# A nanobody against an archaeal PadR family regulator

The target was a PadR family transcriptional regulator from Archaea, possibly just one domain of the protein. Its site was a largely helical surface of aliphatic and aromatic side chains, flanked by strands and loops that carried lysines and arginines.

Target sequence: MFNEGKEKPLRRLKRKTTVENLWIYILKLLSEKPMYAYQLNRDIRDRFGFEIGSVSAYIVLYKLKNSGYVDIEWRNEGRPRKYYRITGSGRRLLKEGRAYMKKLIKMLE

The binder was a nanobody of 122 residues, numbered here sequentially along the chain, as is the target.

Starting sequence: QVQLVESGGGVVQAGGSLRLSCAASGSLSKYILLAWYRQAPGNVRRLVAAINRGETDGNYEDSVRGRFTISRDNAENTVSLQMNSLKPEDTAIYYCNVNLDLGGYASFESSWGQGTQVTVSS

In silico complex, binder last:
């Protein structure tokens, strides 16, 4: 990894709008259905086309849960499995995040 | 930087059990996530189990769910991995990992142990 001061502007923009704001992509996936943590980690790469560290989704889920944007739902799939579910507050945050991104793009047009 | 030392690895027959332990040189209570990874010969290092601060239940890879249990002991500054019903496919070097929250939703600092070998013979 290069020193942060040597990073080109577009690469920095990509990092700041993907891996460093992973929460919005997680909320988007959870807005469609509850998911378990390993499924989210896989689906970020598959759906949105960027790489994340193996533990990134787990840490962001913990922060989202503590802030009330997601909660846990246990499901019986032969044995209990921890699913994460978006809350009403999480849906509002996702809506606000998308609106802000649209505003930024419009301002640059 | 915290030092992490894994122990408890070894050779065991299929169906057996092992308990891995990771001793930390400082308090584990400050880390937002504690984890165990493993690396089989010729493969990339993969997450096996993780446990968030303040939680007693872990998250697990599908291949180990129901067989492995991650736990922490903040008083002893250890994180452990109880491995039951071991299979030859579990043969790997197991690494202890801790993650410090640097703020926001995107900044973490990982620290790693040197690893401990687990070999499961058929």
């Amino acid at each position: 990894m290069f020193n942060e001061g040597k990073e080109k502007p577009l690469r920095r923009l990509k990092r700041k709008t993907t891996v460093e704001n992973l929460w919005i992509y997680i909320l988007k996936l959870l807005s469609e259905k509850p998911m378990y943590a390993y499924q989210l980690n896989r689906d970020i790469r598959d759906r949105f086309g960027f790489e994340i560290g193996s533990v990134s989704a787990y840490i962001v889920l913990y922060k989202l849960k503590n802030s009330g944007y997601v909660d846990i739902e246990w499901r019986n799939e032969g044995r209990p499995r921890k699913y994460y579910r978006i809350t009403g507050s999480g849906r509002r945050l996702l809506k606000e995040g998308r609106a802000y991104m649209k505003k930024l793009i419009k301002m640059l047009e | 930087q915290v030092q992490l030392v894994e122990s408890g690895g070894g050779v065991v027959q299929a169906g057996g059990s092992l308990r891995l332990s990771c001793a930390a040189s400082g308090s584990l209570s400050k880390y937002i996530l504690l984890a165990w990874y493993r690396q089989a010969p010729g493969n990339v290092r993969r997450l096996v189990a993780a446990i968030n601060r303040g939680e007693t239940d872990g998250n697990y890879e599908d291949s180990v769910r129901g067989r492995f249990t991650i736990s922490r002991d903040n008083a002893e500054n250890t994180v452990s991995l109880q491995m039951n019903s071991l299979k030859p496919e579990d043969t790997a070097i197991y690494y202890c990992n801790v993650n410090l929250d640097l703020g926001g939703y995107a900044s973490f600092e990982s620290s790693w142990g040197q690893g401990t070998q687990v070999t499961v013979s058929s």

Every structure and outcome described here came from computational prediction, and no binding was measured. Each step tested a pair of substitutions against the parent sequence, meaning the best design up to that point.

## The CDR2 and CDR3 loops

The first step, G58E + A106W, was predicted to weaken binding. Binder G58 had only grazed target K82, and glutamate found no lasting partner there. At binder position 106, alanine had rested on target E20, whereas tryptophan lay against target W23. Binder L33 and L47 also lost contact with target V55, and binder I32 with target K63, so the new aromatic contact may not have repaid the packing given up. The starting design stayed.

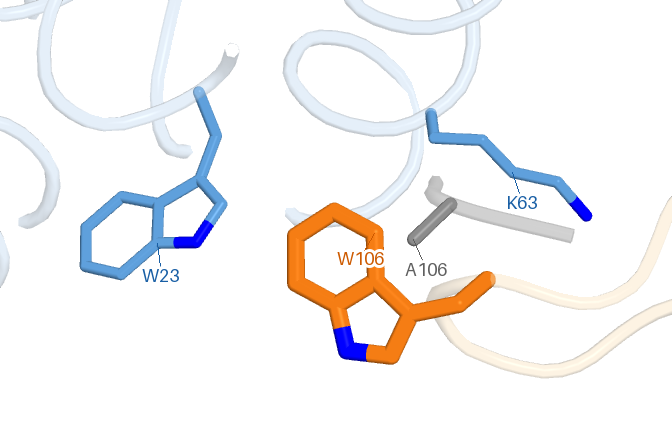
A106W near target W23 and K63, with the old binder laid onto the new pose; in close-ups the old side chain is gray, the new one orange and the target blue. The close-ups each come from a single predicted structure, whose polar contacts are dashed; only those that persist from model to model count as bonds in the text.

R53V + A106V brought a large predicted loss, and the model could no longer place the binder reliably. Binder R53 had hydrogen-bonded through its backbone to target Y62, and binder A106 had touched target E20. Valine branches close to the backbone and might have strained either loop, but there were no dependable contacts to test that idea.

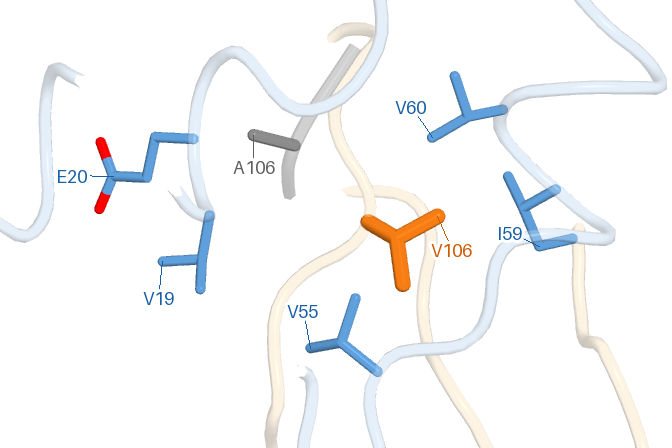
A106V with target V19, E20, V55, I59 and V60.

G103D + F108L was also predicted to be very harmful, again leaving the binding geometry uncertain. Binder G103 had brushed target K63, and binder F108 had leaned on target I59. Leucine removed an aromatic ring while aspartate reduced the loop's flexibility, and either could have mattered.

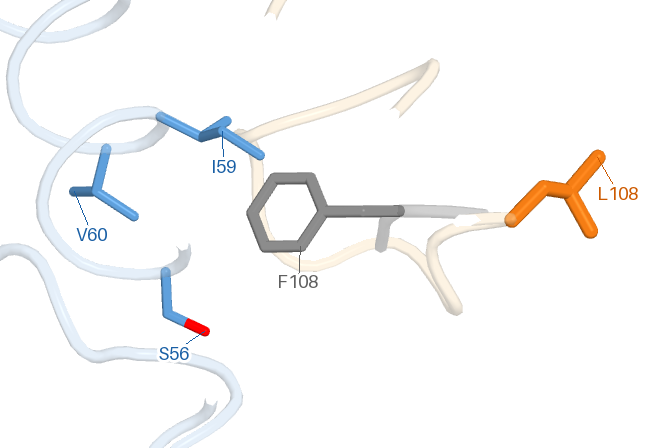
F108L, laid onto the earlier design's pose, near target S56, I59 and V60.

A50V + F108Y gave a predicted gain. Binder A50 had made no persistent contact, but valine reached the ring of target Y58. Tyrosine at binder position 108 kept the contact with target I59, extended it to target V55 and S56, and hydrogen-bonded to that serine. A ring with a hydroxyl seemed to suit this partly polar patch, although the credit could not be divided between the substitutions. Both entered the parent sequence.

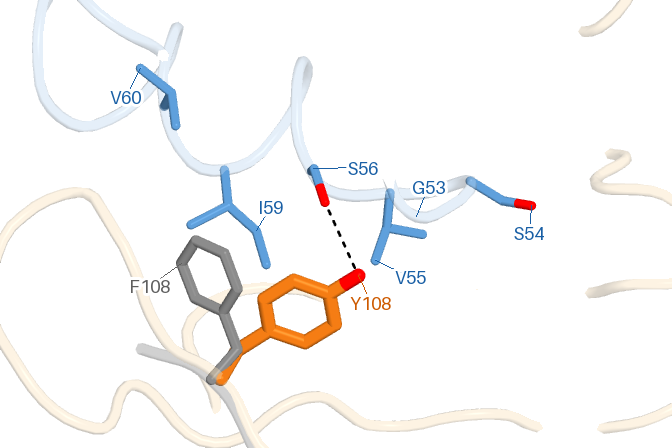
F108Y with target G53, S54, V55, S56, I59 and V60.

## Around target Y58, Y62 and K82

The predicted effect of E55W + N59F was strongly negative, with no reliable docking. In the parent sequence, binder E55 lay on target Y62 and formed salt bridges with target K65 and K82. Binder N59 rested on target Y58 and hydrogen-bonded to target Y84. The large rings could not reproduce those polar interactions and may also have crowded the interface.

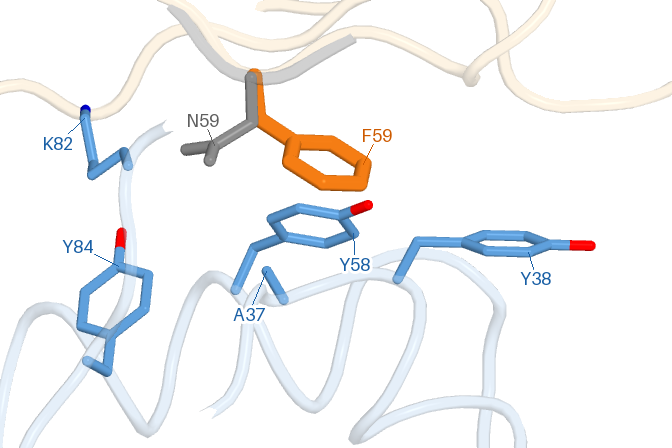
N59F, laid onto the earlier design's pose, near target A37, Y38, Y58, K82 and Y84.

N52Y + N97W was predicted to weaken binding greatly. Binder N52 had touched target Y62; tyrosine added packing on target Y58 and hydrogen bonds to its backbone and to target Y84. Tryptophan at binder position 97 turned a glancing contact with target V55 into a firm one. Further hydrogen bonds appeared elsewhere, yet binder I32 left target I59 and K63. Perhaps the added bulk unseated CDR1. More local contacts had not made a better design.

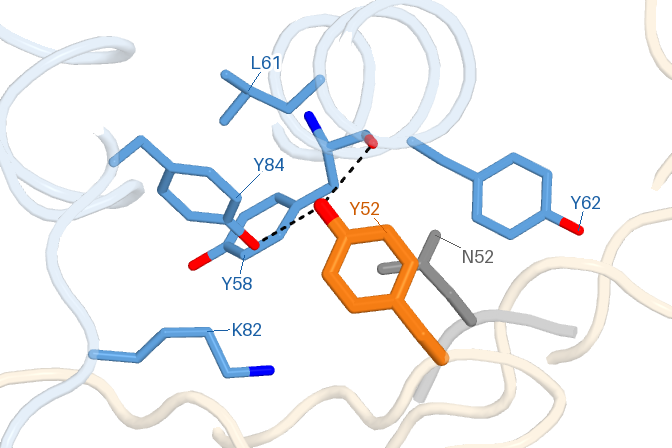
N52Y with target Y58, L61, Y62, K82 and Y84.

A large predicted loss followed R53I + D57Q as well. Isoleucine at binder position 53 lay against target Y62 in place of the backbone hydrogen bond. Binder D57 had touched target W74 and paired with target K82, while neutral glutamine held neither. Binder E55 also lost its salt bridge to target K65, so CDR2 may have given up too much polar anchoring at once.

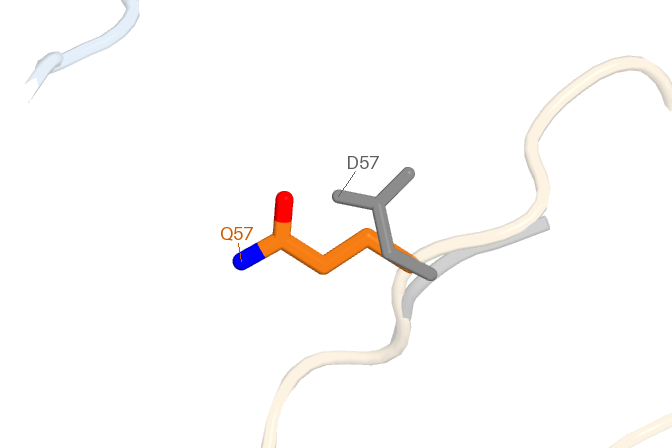
D57Q, with the old binder laid onto the new pose and no target residue close enough to be drawn.

N97D + G103Q was predicted to be very harmful and yielded no trustworthy arrangement. Binder N97 and G103 had only skimmed target V55 and K63, respectively, so lost contacts explained little. A charge beside a hydrophobic valine, or a stiffer CDR3, could have been responsible.

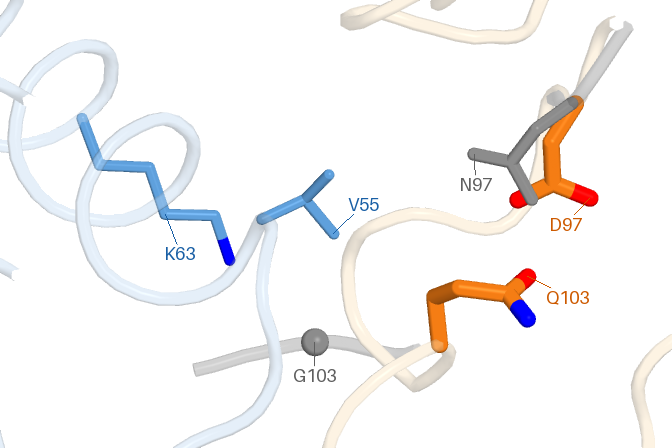
G103Q + N97D, laid onto the earlier design's pose, near target V55 and K63.

For D57N + G58L, the predicted effect was strongly negative, and the binder's placement was again unresolved. Asparagine removed the charge with which binder D57 had engaged target K82, next to its contact with target W74. Leucine replaced a glycine that had hardly met that lysine. As in the first step, replacing binder G58 accompanied a loss, suggesting that the loop preferred glycine there.

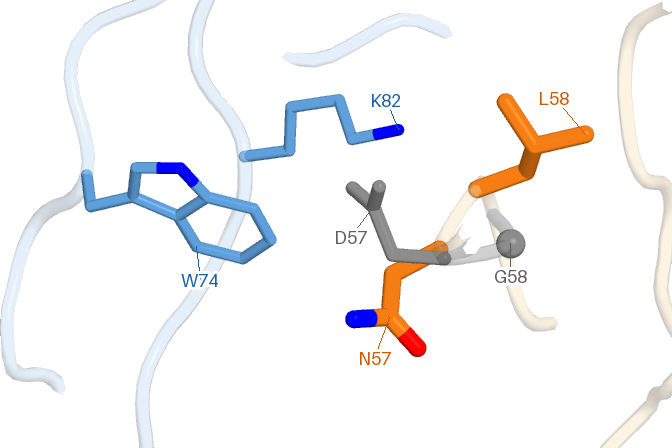
D57N + G58L, laid onto the earlier design's pose, near target W74 and K82.

## The target's helical face

N52L + Y105W was predicted to strengthen binding. Leucine at binder position 52 kept asparagine's contact with target Y62 but offered the ring a nonpolar surface. Binder Y105 had lain against target W23, K63 and L64 and hydrogen-bonded to target S67. Tryptophan gave up that bond, kept the packing and reached target V60. Broader hydrophobic coverage plausibly outweighed both the missing bond and a lost contact between binder Y37 and target V55. This became the parent sequence.

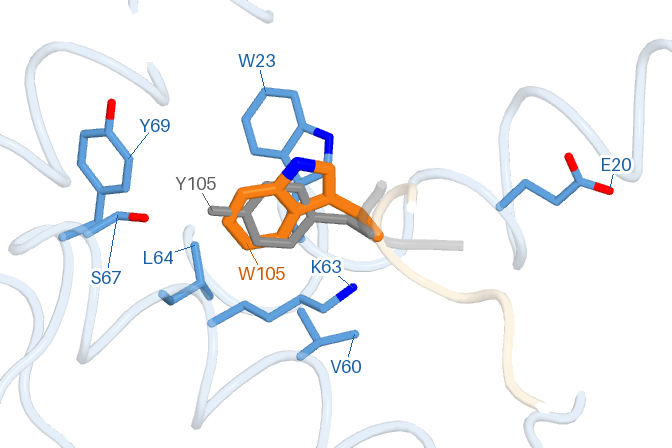
Y105W with target E20, W23, V60, K63, L64, S67 and Y69.

N59D + A106W produced a predicted gain and was carried forward too. Aspartate at binder position 59 stayed against target Y58 and added a hydrogen bond, as suits a carboxylate near a tyrosine hydroxyl. Tryptophan at binder position 106 rested on target E20, as alanine had. The gain came even though binder E55 and D57 lost their salt bridges to target K65 and K82, respectively, and binder I32 left target K63. A106W had been part of a loss in the first step, so its value probably depended on the accompanying changes.

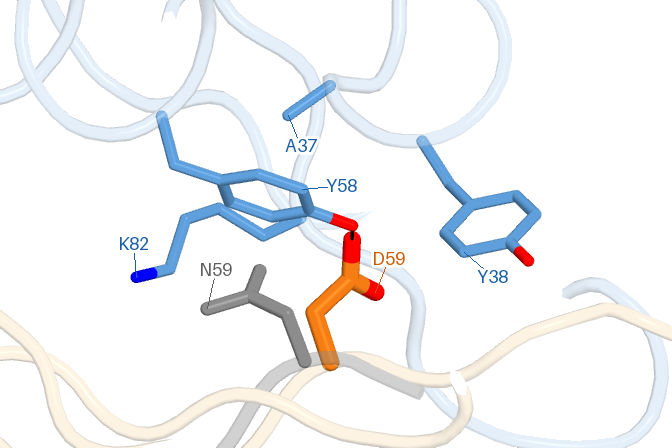
N59D with target A37, Y38, Y58 and K82.

L33D + G103I was predicted to weaken binding sharply, and the binder shifted on the target. Binder L33 had nestled among target V55, Y58 and I59. Aspartate kept the tyrosine contact and hydrogen-bonded to target S56, but abandoned the aliphatic side chains. Isoleucine at binder position 103 found no stable partner, and binder Y37 and L47 came away from target S54. Putting a charge into this hydrophobic patch was a likely cause.

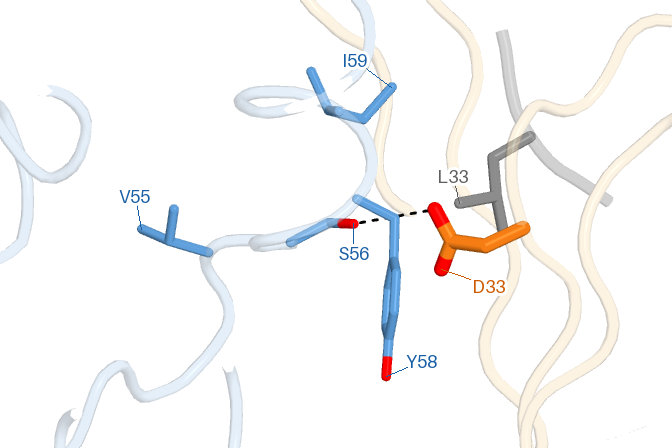
L33D with target V55, S56, Y58 and I59.

The predicted effect of L52T + D57V was negative. Threonine at binder position 52 still touched target Y62, and valine at binder position 57 met target W74 more fully than aspartate now did. However, binder R53 lost its backbone hydrogen bond to target Y62, and binder Y108 its packing on target S56. The smaller threonine may have supported CDR2 less well.

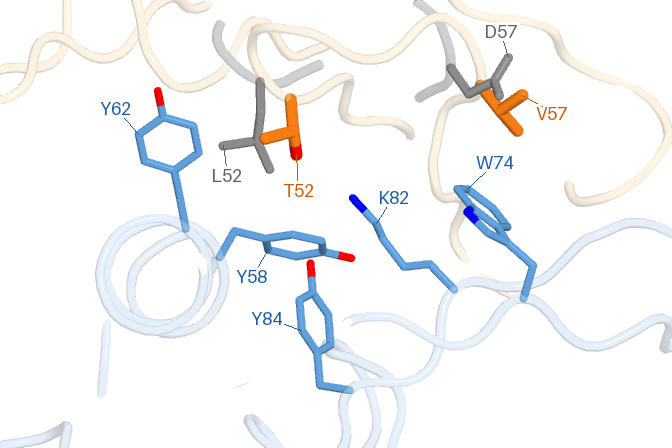
L52T + D57V with target Y58, Y62, W74, K82 and Y84.

## The interface from target E20 to Y62

W106L + Y108G led to a predicted loss. Leucine at binder position 106 stayed on target E20 and gained a backbone hydrogen bond to target K63. Glycine at binder position 108 gave up all of tyrosine's interactions with target V55, S56 and I59. Binder N99 and S107 picked up contacts with target I59 and S56, respectively, but apparently could not replace the ring.

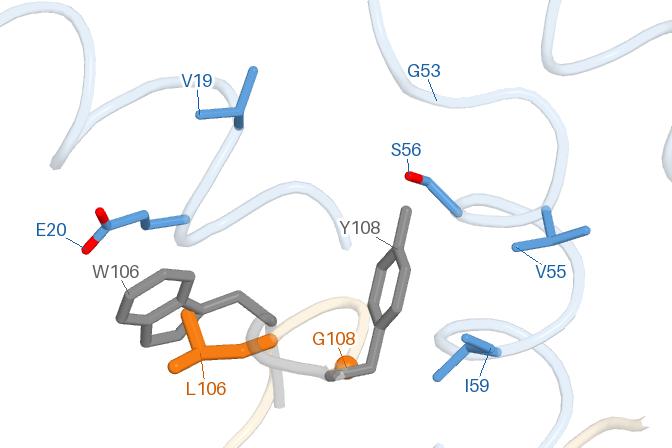
Y108G + W106L with target V19, E20, G53, V55, S56 and I59.

V50F + L52I was predicted to be harmful. Phenylalanine at binder position 50 reached target A37 as well as Y58, isoleucine kept leucine's contact with target Y62, and binder D59 gained a salt bridge to target K82. Against this, binder L33 left target Y58 and the backbone bond from binder R53 disappeared. The larger ring may have displaced its neighbours.

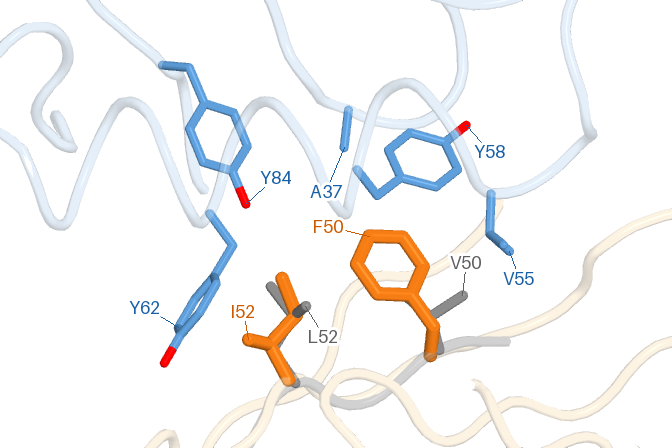
V50F + L52I with target A37, V55, Y58, Y62 and Y84.

L52F + G103Y was predicted to weaken binding. Phenylalanine at binder position 52 touched target Y58 as well as Y62, while tyrosine at binder position 103 lost even glycine's faint contact with target K63. The backbone bond from binder R53 went missing again. As with tyrosine earlier, a ring at binder position 52 added contacts without improving the design.

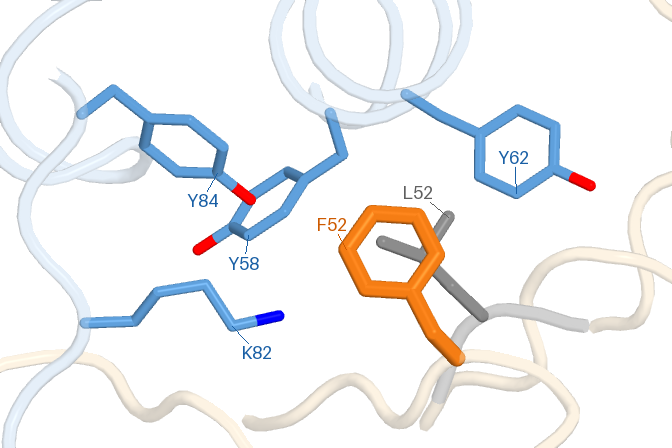
L52F with target Y58, Y62, K82 and Y84.

With E55S + Y108S, the predicted effect was negative. Serine at binder position 55 could not maintain the salt bridge to target K82. At binder position 108, serine merely brushed target I59 and made no hydrogen bond to target S56, suggesting that a hydroxyl needed the reach of tyrosine's ring. Binder D57 regained target W74, but binder R53 lost its backbone bond.

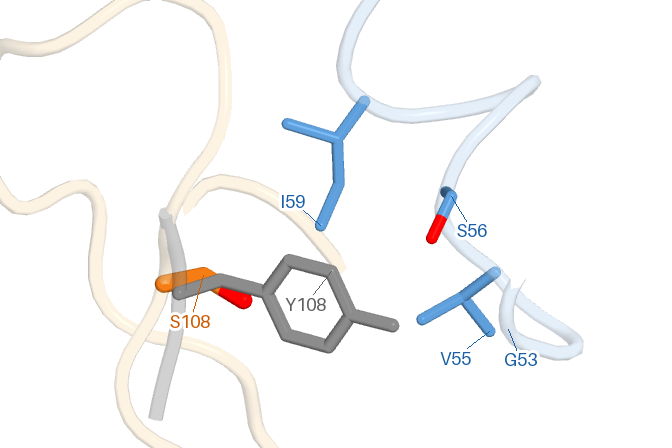
Y108S with target G53, V55, S56 and I59.

I32P + G104P gave a large predicted loss. Binder I32 had bridged target I59 and Y62, whereas proline held only the tyrosine. At binder positions 103 and 104, backbone hydrogen bonds to target K63 replaced slight contacts, and binder W105 reached target Y69, but the backbone bond from binder R53 broke. Proline restricts the backbone, so either loop may have been forced into a less suitable shape.

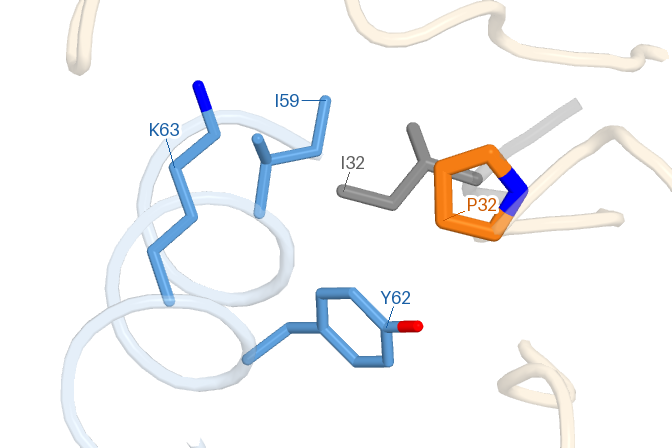
I32P with target I59, Y62 and K63.

## What the target wants from a binder

The best design overall carried A50V + N52L + N59D + Y105W + A106W + F108Y. It was predicted to bind much more strongly than the starting design, with a confidently modelled interface.

Final sequence: QVQLVESGGGVVQAGGSLRLSCAASGSLSKYILLAWYRQAPGNVRRLVAVILRGETDGDYEDSVRGRFTISRDNAENTVSLQMNSLKPEDTAIYYCNVNLDLGGWWSYESSWGQGTQVTVSS

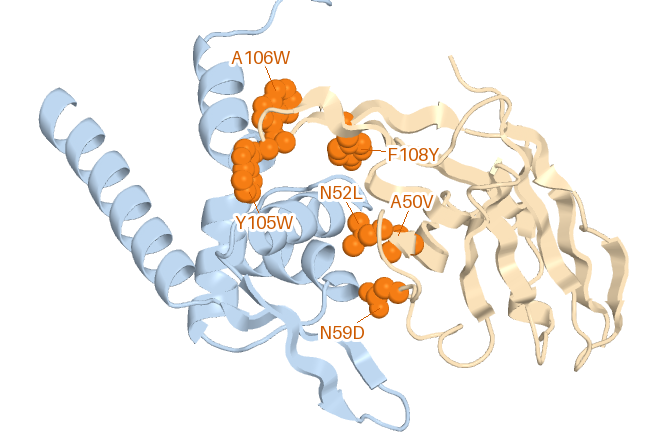
The whole final complex, with the target pale blue, the binder pale orange and side chains that differ from the start as orange spheres.

Because substitutions came in pairs, preferences at single positions remained inferences. The predictions favored a hydrophobic centre, with binder I32, L33, L47 and V50 covering target V55, Y58, I59 and Y62. At binder position 52 they favored leucine over the threonine, isoleucine and aromatic variants, next to an intact backbone hydrogen bond from binder R53 to target Y62.

In CDR3, they favored large rings: binder W105 against target W23, K63 and L64, and binder Y108 across target V55, S56 and I59, hydrogen-bonded to the serine. The case for binder W106 on target E20 was less clear.

Around this centre, the favored design kept acidic side chains. Binder D59 hydrogen-bonded to target Y58, binder E55 paired with target K82, and the untested binder D62 and D101 paired with target R81 and K63, respectively.

The predictions argued against a charge at binder position 33, bulky rings at binder positions 50 and 52, tiny side chains at binder position 108, prolines in the contact loops, and replacing binder glycines 58 and 103. Above all, they favored new contacts that left the central packing largely in place.